Substitutions in a minibinder against a BolA family transcriptional regulator

The target, a BolA family transcriptional regulator from Pseudomonadota: MLHPEQVKSLIENVIPCEFVAVEGDGHHFFAQIVSAEFEGKNRLTRHRLIKDGLAAQLVSNELHALSISVAATPAEWAAKQSA

The starting binder, 94 residues long: GLNLDLSDLDEDEQEFVREVAKELELEAEDTIRENPGGVSRREINRVKRDMIEYIKDELRHARGFSRRQRRRMLRHLIRVFRELMRRLRRRLNQ

The site centers on a helical stretch of the target that presents basic R43, R48 and K51, acidic D52, H47, and nonpolar L44, A55, L58 and V59. Target loop residues N42, N61 and H64 and strand residues H28, S67 and I68 lie around it. The binder faces this surface with two helices, the first carrying positions 15 to 30 and the second positions 50 to 61. All structures and binding effects here are computed predictions, not measurements. Each round alters the baseline, meaning the best design so far, and is compared with it.

Does Y54→M/H61→E sacrifice binding strength? Yes, predicted strength falls steeply. In the baseline, binder Y54 rests against target L44 and R48, while binder H61 hydrogen-bonds to target D52. The variant cannot be placed reliably, so any explanation is tentative: it loses an aromatic surface and may set one acid against another.

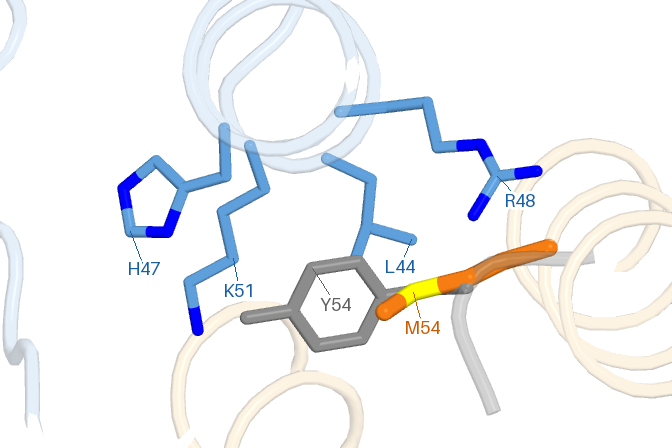
Y54→M near target L44, H47, R48 and K51, with the old side chain gray, the new one orange and target residues blue. Throughout, dashed lines are the polar contacts of just the one model drawn; some don't hold up in repeat predictions, and the text doesn't count them.

Relative to the baseline, would E23→Q/E53→L be expected to raise or lower binding? Raise it, most likely, and by a lot. Binder Q23 gives up the glutamate's salt bridge to target R43 but stays against target H47. Binder L53 lies against target R48, which E53 only grazed, and binder H61 gains contact with target K51. Leucine may suit the hydrocarbon stem of arginine, though neither substitution can be credited alone. Both enter the baseline.

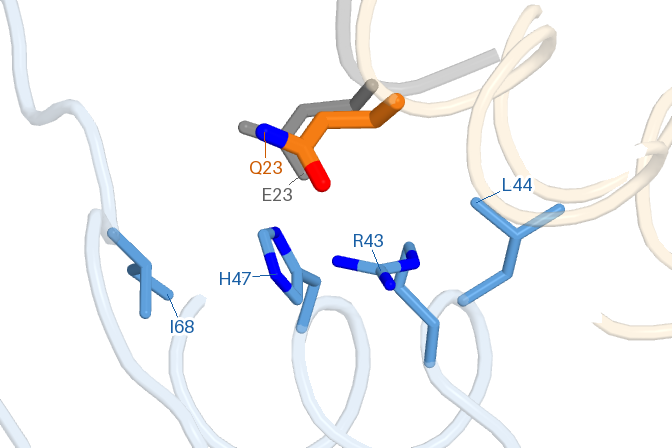
E23→Q beside target R43, L44, H47 and I68.

Is the L24→I/R60→L variant a weaker or stronger partner for the target? Weaker, the prediction suggests. Binder I24 fits more closely against target L44 than leucine did, but replacing binder R60 removes a salt bridge to target D52. The added packing may not repay the lost charge pair.

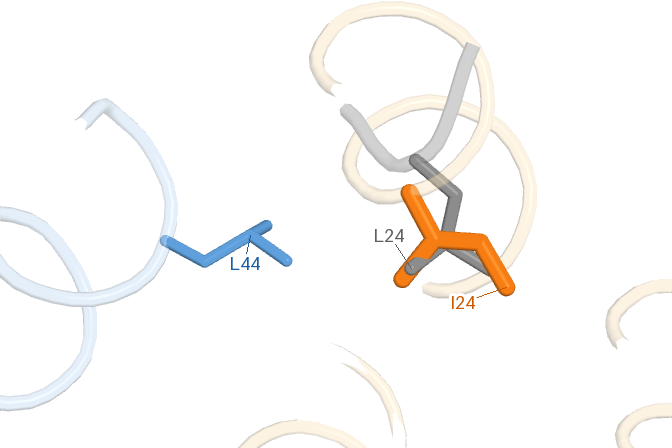
L24→I beside target L44.

Might E27→N/H61→L make this a weaker binder? Not weaker, just about equivalent in the prediction. Binder N27 keeps the hydrogen bond to the backbone of target R43 but loses the one to target N42. Binder L61 touches target K51, whereas histidine also reached A55 and L58. New packing by binder L24 and E58 may offset these losses. Neither substitution is kept.

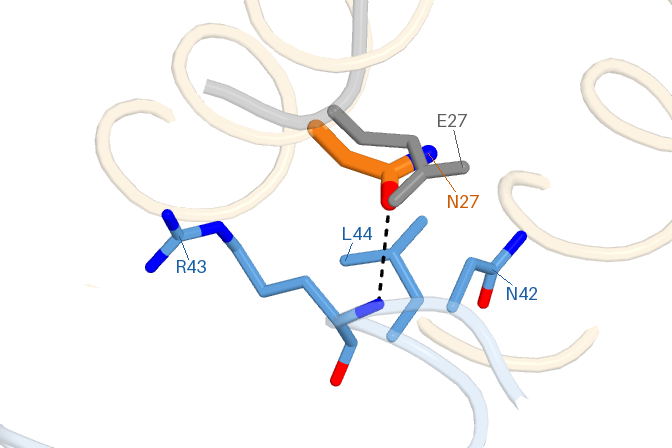
E27→N beside target N42, R43 and L44.

Is the Q23→A/M51→F variant predicted to bind less or more avidly than the baseline? Less avidly. Binder A23 only brushes target H47, where glutamine sat snugly, while binder F51 meets target L44 as methionine did. The salt bridge from binder R60 to target D52 also disappears, which may add to the cost of shortening position 23.

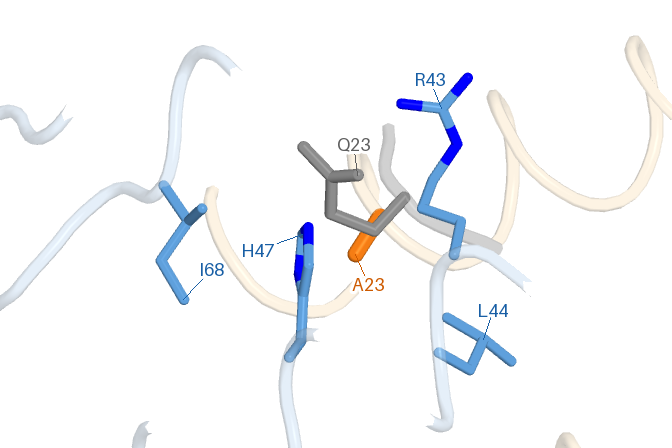
Q23→A with target R43, L44, H47 and I68.

Does Q23→M/D30→S sacrifice binding strength? Yes, much of the computed strength is lost. Binder M23 spreads across target R43, L44 and H47, but binder S30 offers R43 a hydrogen bond in place of a salt bridge. Binder E27 now pairs with that arginine's charge and releases its backbone. The original polar arrangement may be worth more than the extra packing.

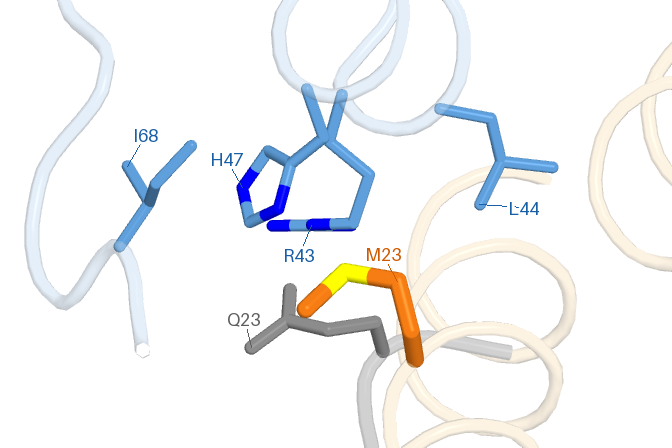
Q23→M with target R43, L44, H47 and I68.

Would E15→R/L24→E be expected to raise or lower binding? Lower it, most likely, and sharply. Binder E15 hydrogen-bonds to target H28, whereas R15 finds no lasting partner. Binder E24 forms a salt bridge to target R43, replacing leucine's faint touch on target L44, but the binder sits differently. The altered charges may pull it out of register.

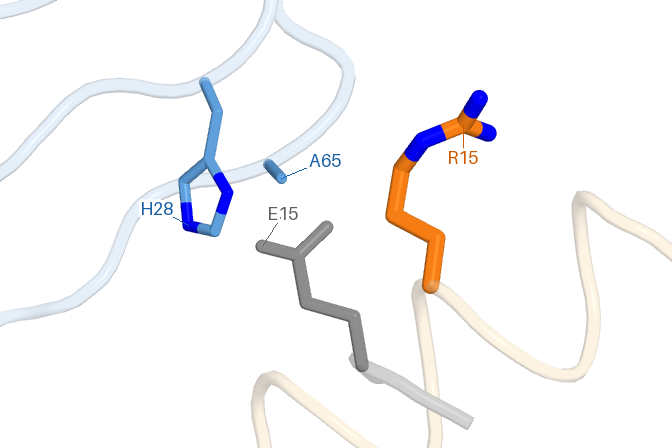
E15→R near target H28 and A65.

Is the E19→L/G64→A variant a weaker or stronger partner? Much weaker, as modelled. Binder L19 retains little of the glutamate's contact with target S67. In the binder's loop, A64 settles against target N61, and binder F16 and F65 reach target H64. These contacts do not readily explain so large a drop, though losing glycine's flexibility could contribute.

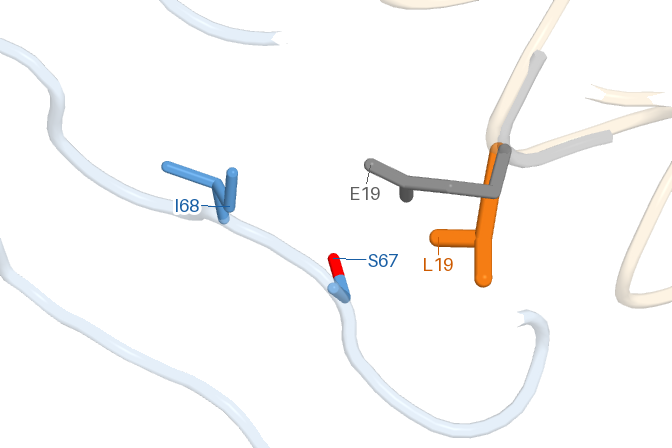
E19→L near target S67 and I68.

Might E19→Y/Q23→Y make this a weaker binder? Yes, a weaker binder is predicted. Both tyrosines hydrogen-bond to the backbone of target I68, and binder Y19 also bonds to target H47. However, binder M51 leaves target L44 and binder H61 leaves target A55. Fitting two large rings on the first helix may disturb the second.

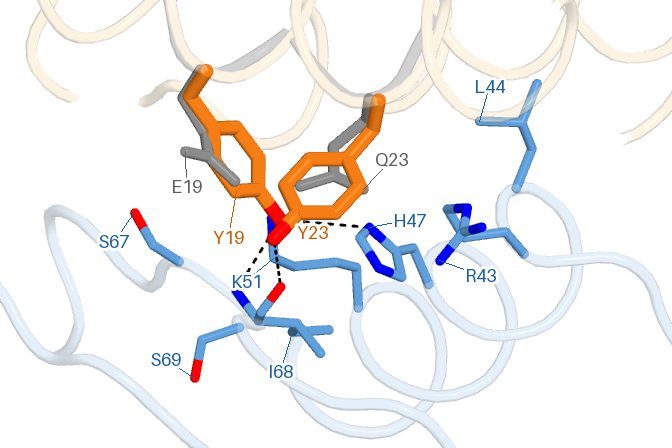
E19→Y and Q23→Y among target R43, H47, S67 and I68.

Is the Q23→M/E58→Q variant expected to bind less or more avidly? Far less avidly. Binder M23 keeps contact with target H47 and adds R43, but neutral Q58 scarcely reaches target K51, with which binder E58 formed a salt bridge. Binder H61 also slips off that lysine. The lost charge pair is a plausible cause, although methionine may share the blame.

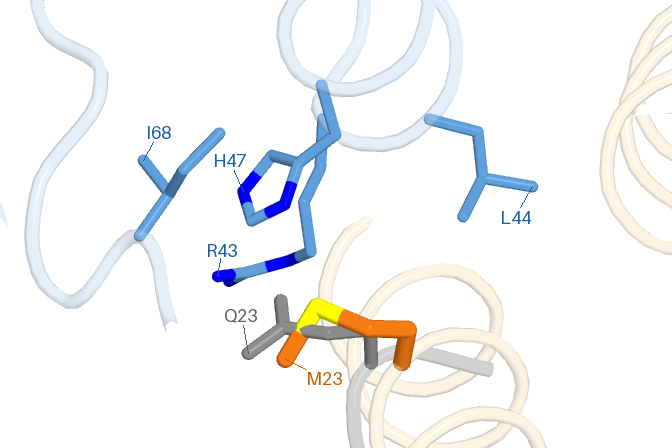
Q23→M beside target R43, L44, H47 and I68.

Does Q23→H/R63→V sacrifice binding strength? Yes, predicted strength declines. Binder H23 lies against target H47 as glutamine did. In the binder's loop, V63 contacts target N61, whereas arginine lay against target V59, and binder H61 loses target A55. Poorer coverage of this nonpolar patch may be responsible.

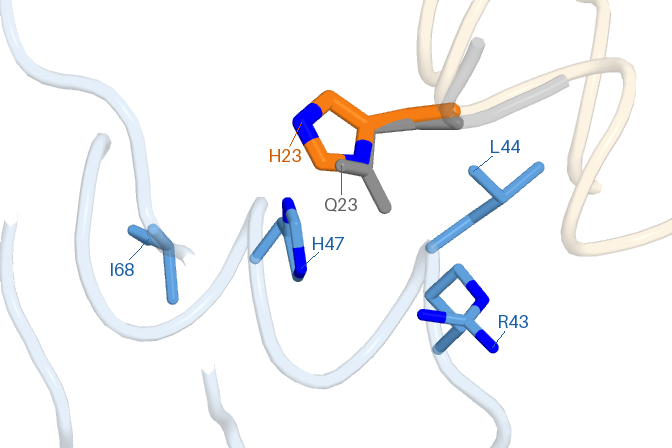
Q23→H beside target R43, L44, H47 and I68.

Relative to the baseline, would H61→L/G64→S be expected to raise or lower binding? Raise it, most likely. Binder L61 covers target K51, A55 and L58, as histidine did, and binder S64, like glycine, only skims the target. Leucine may better match this largely nonpolar surface. Yet it brought no net gain alongside E27→N, so its value may depend on its companion, or serine may contribute. Both substitutions join the baseline.

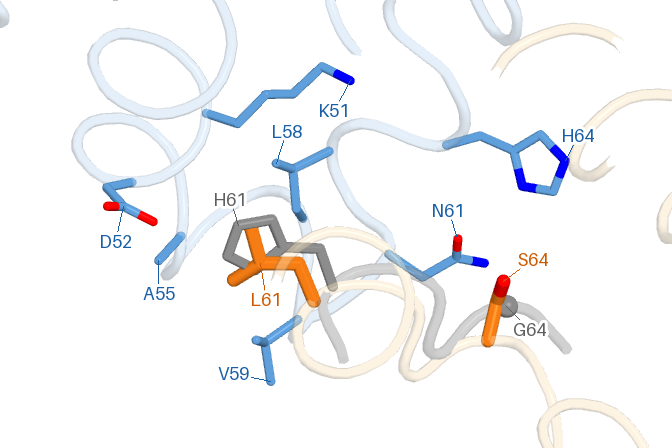
H61→L and G64→S near target K51, A55, L58, N61 and H64.

Is the E15→I/L26→K variant a weaker or stronger partner? Weaker, it appears from the prediction. Binder I15 cannot make the glutamate's hydrogen bond to target H28. Binder K26 still lies against target R43, but unlike leucine it brings a positive charge close to the arginine. Either change could account for the decline.

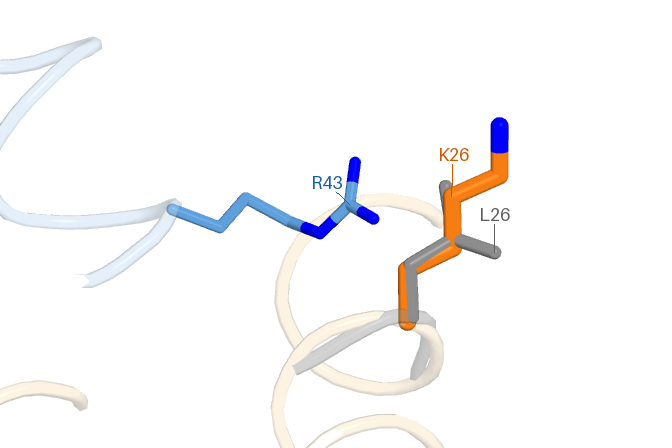
L26→K beside target R43.

Might Q23→M/D50→Y make this a weaker binder? Yes, it is computed to be weaker. The binder adopts another orientation, in which M23 has no stable partner and Y50 meets target L58. This gives up both the contact of binder Q23 with target H47 and the hydrogen bond from binder D50 to target N42. Tyrosine may be too bulky for the original fit.

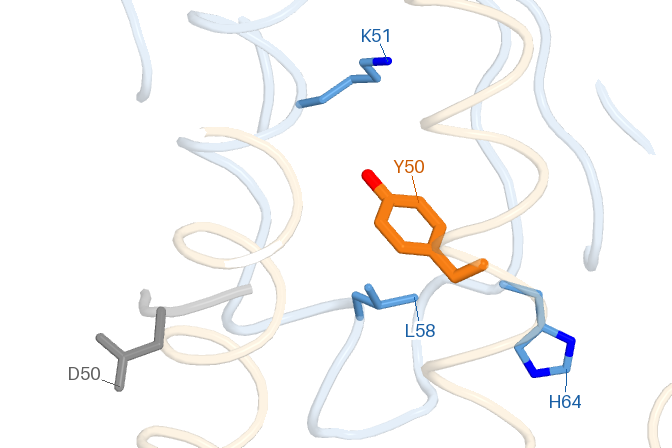
D50→Y near target K51, L58 and H64, with the old binder laid onto the new pose.

Is the Q23→Y/D50→N variant predicted to bind less or more avidly? Much less avidly. Binder Y23 stays against target H47 and adds a hydrogen bond to the backbone of target I68. Binder N50, although similar in size to aspartate, loses the bond to target N42. The carboxylate may matter here, but a cost from tyrosine cannot be excluded.

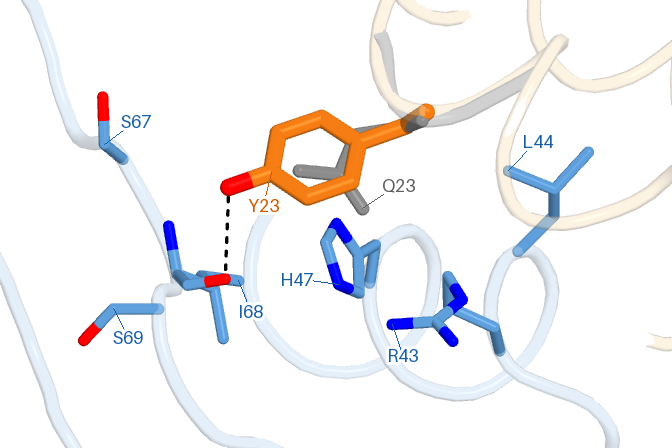
Q23→Y among target R43, H47, S67 and I68.

Does L26→Y/L53→R sacrifice binding strength? Yes, the predicted loss is large. Binder Y26 preserves the contact with target R43, but binder R53 abandons the leucine's place against target R48, perhaps because the two arginines repel. Nonpolar contacts also fall away, between binder M51 and target L44 and between binder L61 and target A55 and L58.

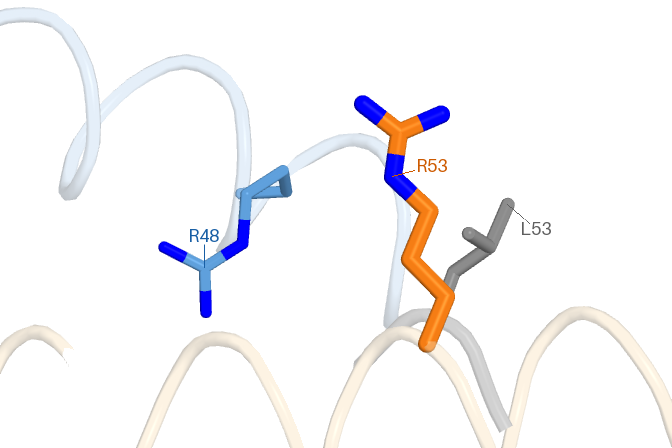
L53→R near target R48.

Would D30→Y/D57→E be expected to raise or lower binding? Lower it, most likely, and substantially. In the baseline, binder D30 and D57 form salt bridges to target R43 and R48, respectively. No dependable arrangement emerges for the variant, so its contacts are unknown. Tyrosine removes one charge, and the longer glutamate might misplace the other.

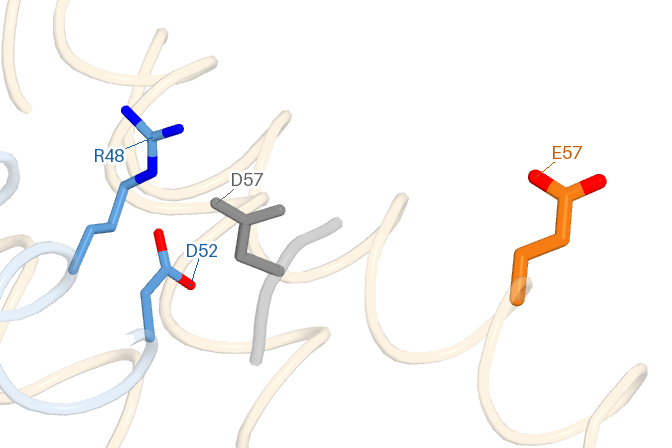
D57→E near target R48 and D52, with the variant laid onto the earlier design's pose.

Is the D30→E/L53→H variant a weaker or stronger partner? Far weaker, according to the prediction. Binder E30 retains the salt bridge to target R43, and binder H53 still leans on target R48, so the contacts leave the result unexplained. Side-chain length at 30 or nonpolar character at 53 may matter.

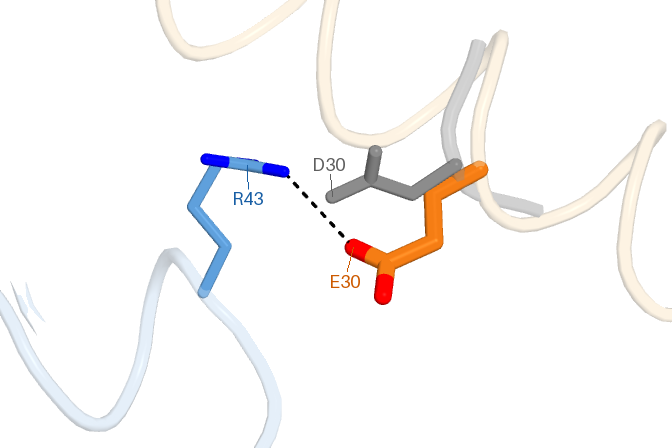
D30→E beside target R43.

Might Q23→E/L61→D make this a weaker binder? Yes, weaker binding is expected. Binder E23 regains its salt bridge to target R43. Binder D61 trades the leucine's packing for a salt bridge to target R48, close to the like charge of target D52. R48 in turn loses its packing with binder L53 and its bridge to binder D57. The new charge pairs seem to displace more useful interactions.

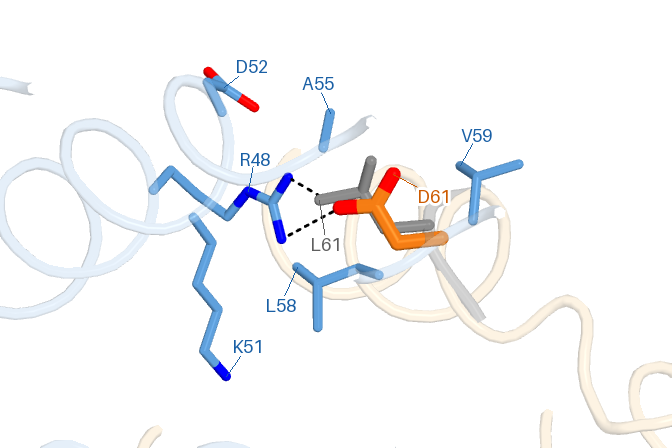
L61→D among target R48, K51, D52, A55 and L58.

The best design overall carries E23→Q/E53→L/H61→L/G64→S and is predicted to bind far better than the start.

Its sequence: GLNLDLSDLDEDEQEFVREVAKQLELEAEDTIRENPGGVSRREINRVKRDMILYIKDELRLARSFSRRQRRRMLRHLIRVFRELMRRLRRRLNQ

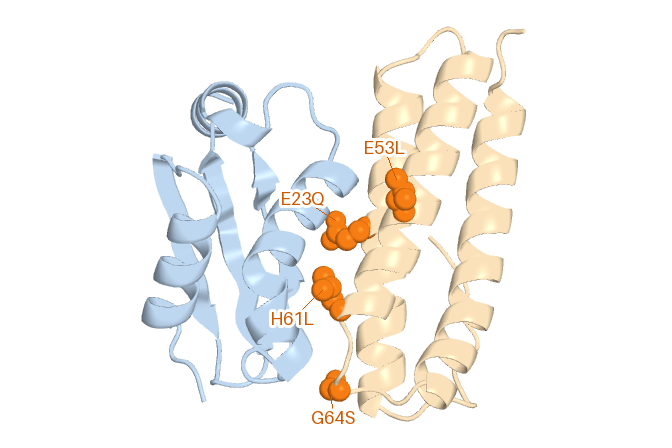
The final complex, with the target pale blue, the binder pale orange and side chains that differ from the start as orange spheres.

Against this target, the predictions favor well-placed acids combined with nonpolar packing, though paired substitutions make each positional preference an inference. On the binder's first helix, E15 hydrogen-bonds to target H28, E27 bonds to target N42 and the R43 backbone, and short, acidic D30 pairs with R43 while L26 lies against it. Neutral glutamine is favored at binder position 23, beside target H47.

On the binder's second helix, the predictions favor acids at 50, 57 and 58, facing target N42, R48 and K51. They favor nonpolar or aromatic side chains among them: binder M51 and Y54 on target L44, binder L53 along target R48, and binder L61 over target K51, A55 and L58. In the binder's loop, R63 covers target V59 and serine is accommodated at 64.

The predictions argue against removing those acids or binder R60, placing positive charge at binder positions 15, 26 or 53, putting an acid at 61, or enlarging 23. An extra contact is a poor guide on its own, since many variants gain one while their predicted binding falls.